The target is an Hpt domain-containing protein from unclassified Tateyamaria.

Target sequence: MIDWTRVASLKAETGDEDFEEIVLLFIEEVSEITDRLRENINLCSLEEDLHCLKGSAMNLGFAEFSDLCSVGESMSAKGKGTAVDMAEILASFDRSKQAFLAGLQTGIAA

Starting antibody Fv, numbered sequentially along each chain: VH: QVQLVQSGAEVKKPGASVKVSCKAFGYTFTDAFIHWVRQAPGQGLEWVGWIFPNNAVINYAQKFQGRVTMTRDTSISTAYMELSRLRSDDTAVYYCARDDYYLSVIDIWGQGTMVTVSS VL: DIQMTQSPSSVSASVGDRVTIACRASESVLNFVNWYQQRPGKAPQLLIYAADTLYSGVPSRFSGSGSGTDFTLTINSLQPEDFATYYCQQDKGANPTFGGGTKLEIK

Computed backbone of the complex, before any changes:
């Protein structure tokens, strides 16, 4: 679900002082897209939306969510956007965010 | 080993329906699309449609809209194609084929089912 | 639907020859073109996907090239088992479509 090695690498890359701010910006960016997708799925932009979600998910270490976005992006690129399981993608984000924030509070990301 | 095994040959009269089955082995059935492709004797390949067994979403070629129904039973890893109001030019070998999640390309084909429509 | 026009419709060649088969899409399909071999009485088999990527287990004498609208399949040093019908197929559009096929016959 969460690649804590990637999270630790992000913390090292950004420095302790900037890490929390950068993480919150990524989570906010992802949340804006996922909130829009919960309300209405636009097949015309779905490939691009999933591409963006994949990129931010990789930075946050949301490995499960990133993989689901990558599959959905590939399906959308080949005219199969109607078959993308958006409910599973959105549920994975919610689980990943909850696990990530809990892990930060317990110091797992050290 | 990944394999698709189809039901046996069918002989039908014009106006009847046919239902062809395609049983999947050796992979997770819900992780791949199943395409149906037909080939009339001496002719090329013609795509009929696909189903995604995970959620049963379908896409049919316009030519077959209103005559084809694709379904699946995930408990037995089997896809079905039913073609109604058959006519003589529906005589063909009907293939099912797997399009898996990872490669995102048709890579494994069933052995084909000959459907003959004769008056 | 995106039309795939395949040429030639047939070709006669000898063992050891180099054969090139062309496929043209009615609009850009990027690199979303696949090539299949069908031996008489058998189901098609994947050779090349994504225009130029060799499928696992396919001999290196097969190669693909192209992007956009123009694609080719090349068979170097033709072998007896290569006499078959070859199809291109696009999978960029919602509805995949096949070329008309090229029958490769022994001379």
């Amino acid at each position: 679900m969460i690649d804590w090695t990637r999270v630790a690498s992000l913390k090292a890359e950004t420095g302790d002082e900037d890490f929390e701010e950068i993480v919150l910006l990524f989570i906010e960016e992802v949340s804006e897209i996922t909130d829009r997708l919960r309300e209405n799925i636009n097949l015309c932009s779905l490939e691009e939306d999933l591409h963006c979600l994949k990129g931010s998910a990789m930075n946050l270490g949301f490995a499960e969510f990133s993989d689901l976005c990558s599959v959905g992006e590939s399906m959308s690129a080949k005219g199969k956007g109607t078959a993308v399981d958006m409910a599973e993608i959105l549920a994975s984000f919610d689980r990943s965010k909850q696990a990530f924030l809990a892990g930060l509070q317990t110091g797992i990301a050290a | 080993q990944v394999q698709l095994v189809q039901s046996g040959a069918e002989v039908k009269k014009p106006g009847a329906s046919v239902k062809v089955s395609c049983k999947a082995f050796g992979y997770t059935f819900t992780d791949a699309f199943i395409h149906w492709v037909r080939q009339a004797p001496g002719q090329g390949l013609e795509w009929v449609g696909w189903i995604f067994p995970n959620n049963a979403v379908i896409n049919y070629a316009q030519k077959f809209q209103g005559r084809v129904t694709m379904t699946r039973d995930t408990s037995i890893s089997t896809a079905y194609m039913e073609l109604s109001r058959l006519r003589s030019d529906d005589t063909a070998v009907y293939y099912c084929a797997r399009d898996d999640y990872y490669l995102s390309v048709i890579d494994i084909w069933g052995q084909g089912t000959m459907v003959t429509v004769s008056s | 639907d995106i039309q795939m026009t395949q040429s030639p419709s047939s070709v006669s060649a000898s063992v050891g020859d180099r054969v090139t088969i062309a496929c043209r899409a009615s609009e850009s399909v990027l690199n979303f073109v696949n090539w299949y071999q069908q031996r008489p009485g058998k189901a098609p088999q994947l050779l090349i996907y994504a225009a130029d990527t060799l499928y696992s287990g396919v001999p290196s004498r097969f190669s693909g090239s192209g992007s956009g609208t123009d694609f080719t399949l090349t068979i170097n040093s033709l072998q007896p088992e290569d006499f078959a019908t070859y199809y291109c197929q696009q999978d960029k559009g919602a509805n995949p479509t096949f070329g008309g096929g090229t029958k490769l016959e022994i001379k």

All structures and outcomes described here are computed predictions, and none has been measured in a laboratory.

The first mutant carries heavy-chain D99->I, and its predicted effect is strongly unfavorable for binding. In the starting design, which serves as the reference until a mutant improves on it, this CDR-H3 aspartate forms a salt bridge with target K80. With isoleucine, the antibody can no longer be placed reliably on the target. The likely cause is that the lysine loses its countercharge and faces a hydrocarbon side chain.

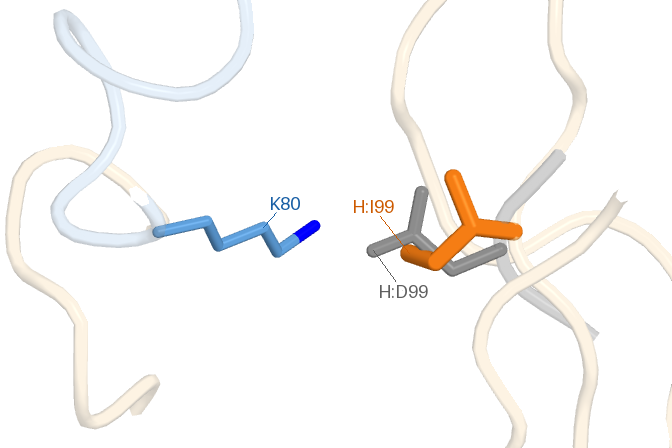
Heavy-chain D99->I is overlaid on the reference pose, with the old side chain in gray, the new one in orange and target K80 in blue. Throughout, dashed lines are the polar contacts of just the one model drawn; the text counts only contacts that most of the models share.

Modelling indicates that heavy-chain F33->D greatly weakens the interface. The CDR-H1 phenylalanine lies against target M75, K80 and A83, where its ring suits the methionine, the alanine methyl group and the aliphatic stem of the lysine. The mutant yields no dependable bound arrangement, plausibly because a short, charged side chain cannot cover this largely nonpolar surface.

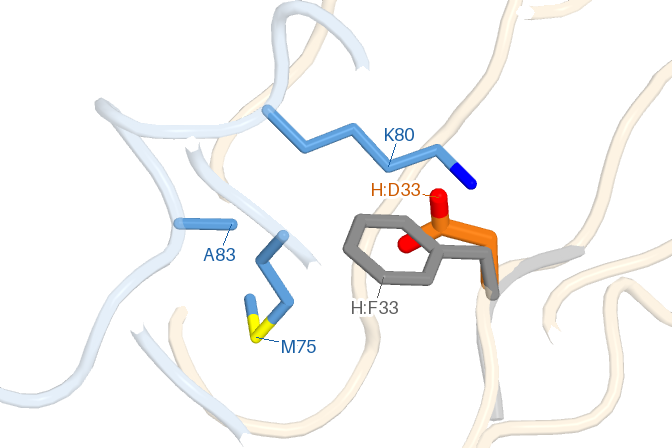
Heavy-chain F33->D is overlaid on the reference pose beside target M75, K80 and A83.

Light-chain K92->E is computed to be unfavorable for the interaction with the target. Both the lysine and the glutamate at this CDR-L3 position only graze target A77, K78 and G79, so direct contacts do not explain the loss. Reversing the charge may have an electrostatic cost at longer range.

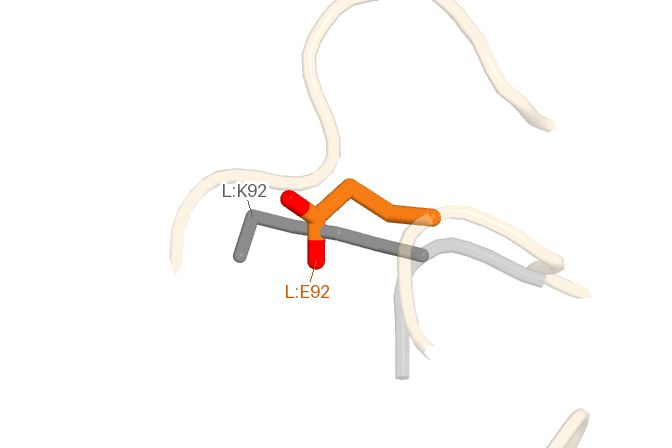
Light-chain K92->E is shown with no target residue near enough to be drawn.

Carrying heavy-chain P53->A, the binder is expected to attach about as firmly as the reference. Neither proline nor alanine at this CDR-H2 position keeps a lasting contact with the target. Elsewhere, heavy-chain Y101 loses its contact with target M75, at no evident cost. The starting design remains the reference.

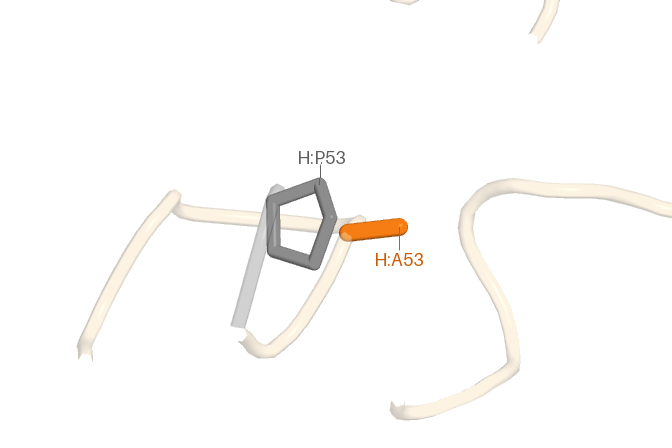
Heavy-chain P53->A is shown without target residues, as none lies close enough.

In the heavy-chain N54->H mutant, predicted binding is stronger than in the reference. The asparagine only brushes target D85, whereas the histidine rests against D85 and hydrogen bonds to both it and target E88. The imidazole ring reaches farther than the amide, which probably lets it serve as a donor to these acidic residues. Target M75 also changes partners, from heavy-chain Y101 to heavy-chain F52. This mutant becomes the reference.

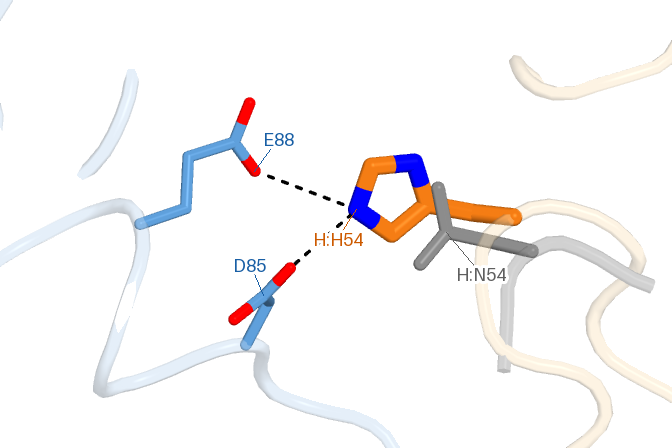
Heavy-chain N54->H is shown with target D85 and E88.

In this binder, light-chain K92->R does not appreciably alter modelled binding. Where the lysine makes only glancing contact, the arginine forms a salt bridge with target E47 and a hydrogen bond to the backbone of target A77. These bonds may only repay the cost of desolvating and ordering a flexible side chain, and the edit is not kept. Having E47 within reach does suggest why glutamate fares worse here, since the acids would repel each other.

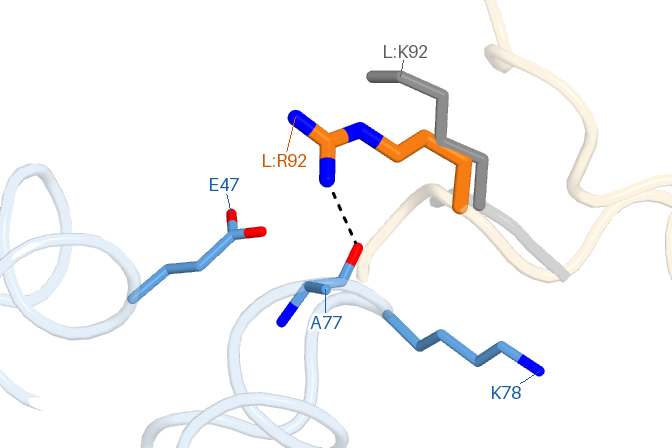
Light-chain K92->R is shown with target E47, A77 and K78.

For heavy-chain N55->W, the predicted effect on binding is unfavorable. Tryptophan keeps the asparagine's hydrogen bond to the backbone of target A83 and adds packing against A83 and D85. Heavy-chain Y101 gains contacts with target M75 and the D85 backbone, and heavy-chain Y102 with target V71. Within CDR-H2, however, W50 parts from target A83, F52 parts from target M75, and H54 loses its hydrogen bond to target D85. The bulky indole appears to disturb the fit of its own loop, at a cost that the new contacts do not cover.

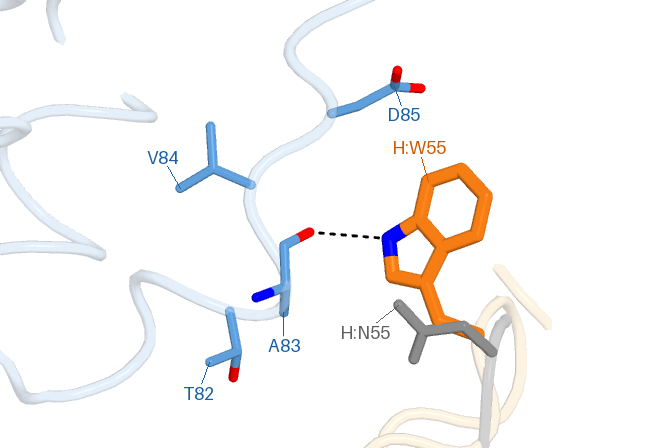
Heavy-chain N55->W is shown with target T82, A83, V84 and D85, with the reference overlaid on the mutant's pose.

According to the model, light-chain G93->S strengthens the interface. The serine, like the glycine, has only marginal contact with target K78, but the adjacent light-chain A94 gains a hydrogen bond from its backbone to that of K78. Serine permits fewer conformations than glycine, so it may hold CDR-L3 in a shape suited to this pairing. The edit joins heavy-chain N54->H in the reference.

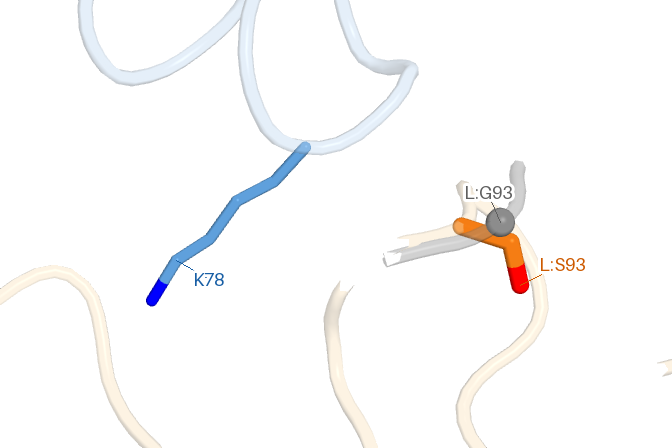
Light-chain G93->S is shown with target K78.

Heavy-chain D99->Y is predicted to be highly unfavorable for engaging the target. The tyrosine lies against target K80, but the aspartate's salt bridge is gone. Since both an aliphatic and an aromatic replacement carry a large penalty, the position seems to depend on negative charge, for which packing against the lysine is a poor substitute.

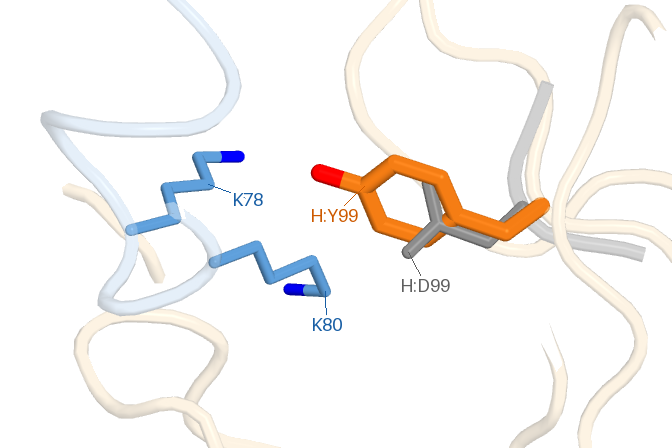
Heavy-chain D99->Y is shown with target K78 and K80.

With heavy-chain F52->K, the binder is expected to attach far less firmly. In the reference, the phenylalanine covers target M75 and A83, while the mutant has no well-defined position on the target. Lysine presumably removes the broad hydrophobic face that these residues favor, and it may also bring a positive charge too near target K80.

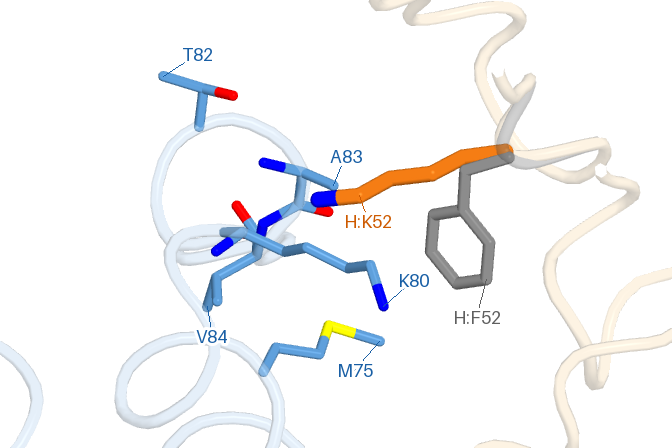
Heavy-chain F52->K is overlaid on the reference pose beside target M75, K80, T82, A83 and V84.

In the heavy-chain Y101->F mutant, computed binding is about as strong as in the reference. The tyrosine rests on target V71, and the phenylalanine keeps that contact while also reaching target M75. The hydroxyl group thus appears dispensable, and the added contact brings no clear benefit. The edit is not carried forward.

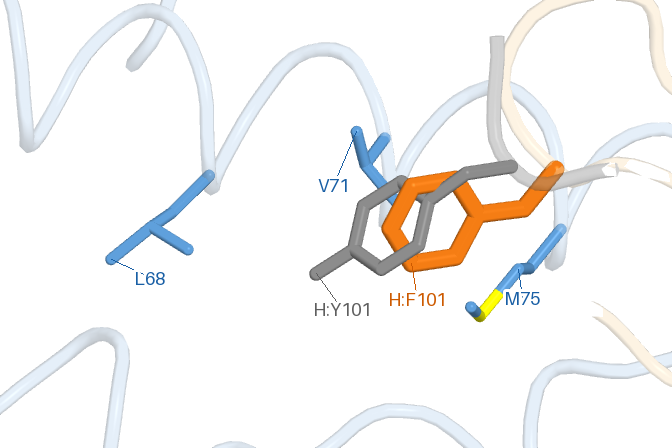
Heavy-chain Y101->F is shown with target L68, V71 and M75.

Made next to light-chain S93, light-chain K92->R again leaves predicted binding essentially unaltered. The arginine replaces the lysine's faint contacts with a hydrogen bond to the backbone of target A77, this time without the salt bridge to target E47. Either basic residue seems to serve, and the reference keeps its lysine.

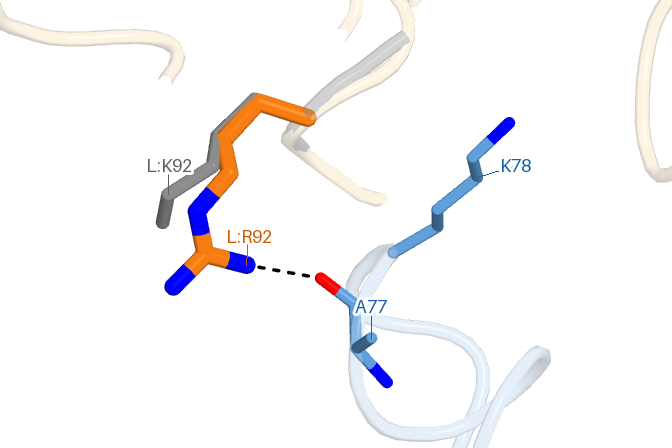
Light-chain K92->R is shown with target A77 and K78.

The modelled effect of heavy-chain Y101->V is favorable for binding. Valine sits against target V71 just as tyrosine does, so the contacts alone do not account for the gain. A compact, beta-branched side chain may meet this small hydrophobic patch with less crowding, or steady CDR-H3 better than either aromatic residue. The edit is added to the reference.

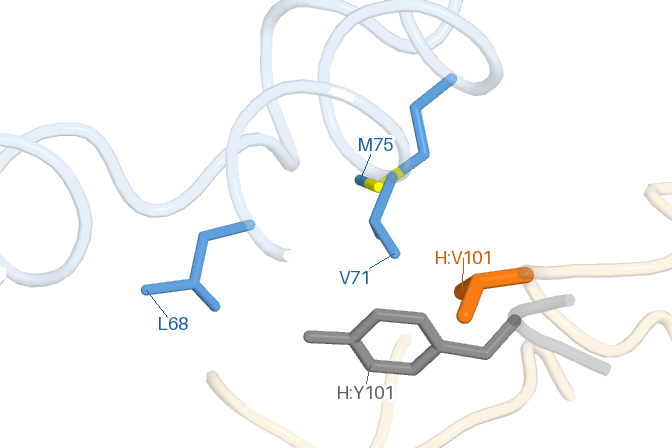
Heavy-chain Y101->V is shown with target L68, V71 and M75.

The model indicates that heavy-chain F33->G weakens the interface. Lacking a side chain, glycine gives up the packing against target M75, K80 and A83 and makes no persistent contact of its own. Heavy-chain H54 also loses its hydrogen bond to target E88. Heavy-chain Y102 gains packing against target D67, but this apparently cannot make up for the missing ring.

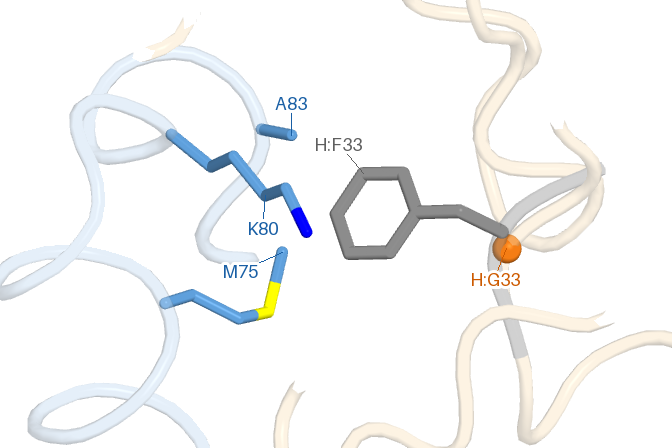
Heavy-chain F33->G is shown with target M75, K80 and A83.

Light-chain F32->N has essentially no predicted effect on the interaction. The CDR-L1 phenylalanine lies along target K78, which the asparagine scarcely reaches. This ring may be expendable because K78 has other partners, including light-chain D91 and the backbones of light-chain A94 and heavy-chain S104. The reference is unchanged.

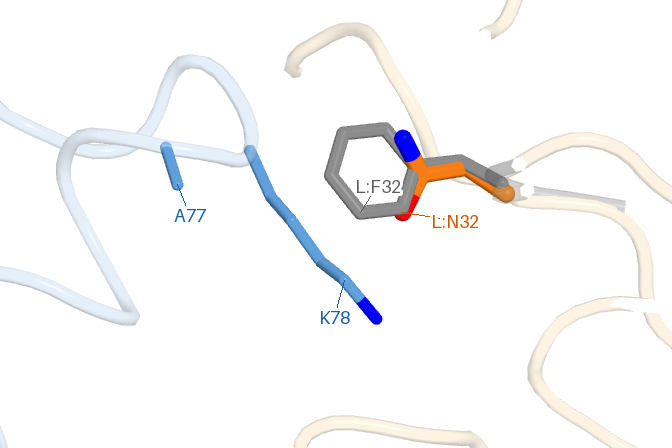
Light-chain F32->N is shown with target A77 and K78.

Carrying heavy-chain S104->N, the binder is expected to hold the target with about equal firmness. The hydrogen bond from this residue's backbone to target K78 persists. The asparagine also packs against target S74 and K78, and hydrogen bonds to target K80 and the S74 backbone. An amide must give up bonds to water to make such contacts, which may explain the lack of net gain. Serine is retained.

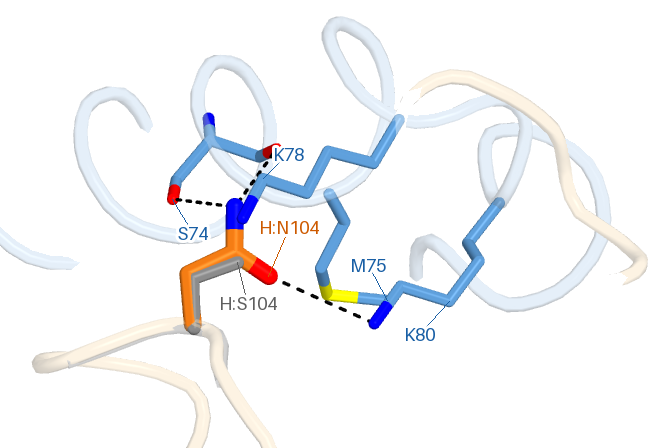
Heavy-chain S104->N is shown with target S74, M75, K78 and K80.

When heavy-chain F33->D is made in the current reference, predicted binding is weaker. The aspartate forms a salt bridge with target K80, and heavy-chain S104 gains a hydrogen bond to target K78, but the ring's packing against target M75, K80 and A83 is lost. The penalty is milder than in the starting design, perhaps because the accumulated edits together help to keep the complex in place. As with glycine, the loss of nonpolar coverage is the likely cause.

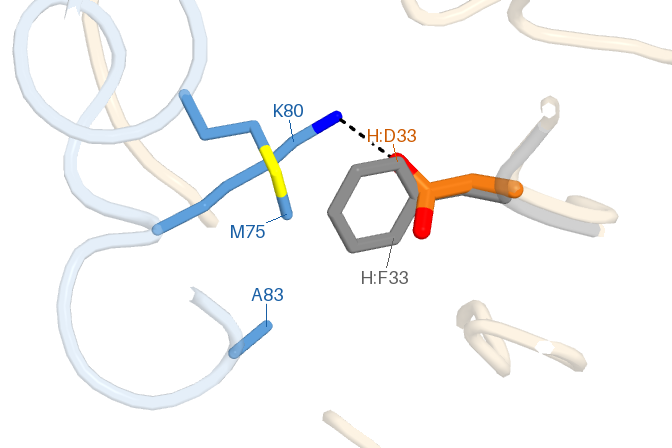
Heavy-chain F33->D is shown with target M75, K80 and A83.

The best design overall combines heavy-chain N54->H/Y101->V with light-chain G93->S. In the predictions it ranks far above the starting design, and its interface is modelled with confidence.

Its sequence is: VH: QVQLVQSGAEVKKPGASVKVSCKAFGYTFTDAFIHWVRQAPGQGLEWVGWIFPHNAVINYAQKFQGRVTMTRDTSISTAYMELSRLRSDDTAVYYCARDDVYLSVIDIWGQGTMVTVSS VL: DIQMTQSPSSVSASVGDRVTIACRASESVLNFVNWYQQRPGKAPQLLIYAADTLYSGVPSRFSGSGSGTDFTLTINSLQPEDFATYYCQQDKSANPTFGGGTKLEIK

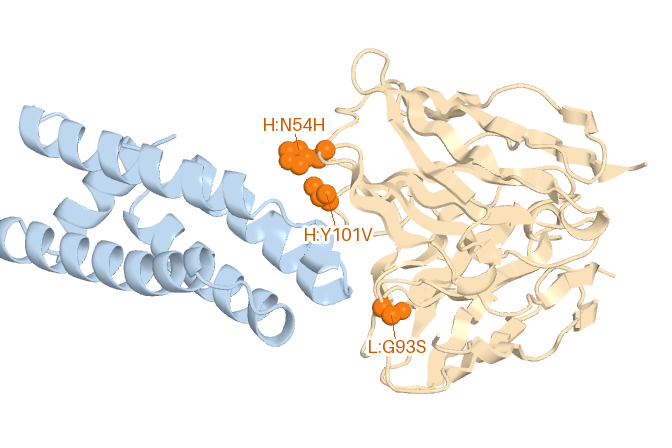
The whole complex is shown with the target in pale blue, the binder in pale orange and the side chains that differ from the starting design as orange spheres.

Taken together, the predictions favor a binder that meets target K78 and K80 with acids and covers the neighboring nonpolar surface with aromatic rings. Heavy-chain D99 pairs with target K80, and light-chain D91, which no mutant tests, pairs with target K78. Heavy-chain F33 and F52 cover target M75 and A83, with heavy-chain W50 and V57 adding to the packing around A83.

Around this core, the models prefer histidine at heavy-chain position 54, bonding to target D85 and E88, and a modest side chain such as asparagine at heavy-chain position 55. Valine is preferred to an aromatic residue at heavy-chain position 101, against target V71, while heavy-chain Y102 also touches V71 and hydrogen bonds to target D67. Serine is preferred to glycine at light-chain position 93, apparently because it supports backbone pairing with target K78.

The predictions argue against replacing the acid at heavy-chain position 99 with a hydrophobic or aromatic residue, removing the rings at heavy-chain positions 33 and 52, placing tryptophan at heavy-chain position 55, or putting a negative charge at light-chain position 92. Additional polar contacts from light-chain position 92 or heavy-chain position 104 are tolerated, but they bring no predicted gain in binding.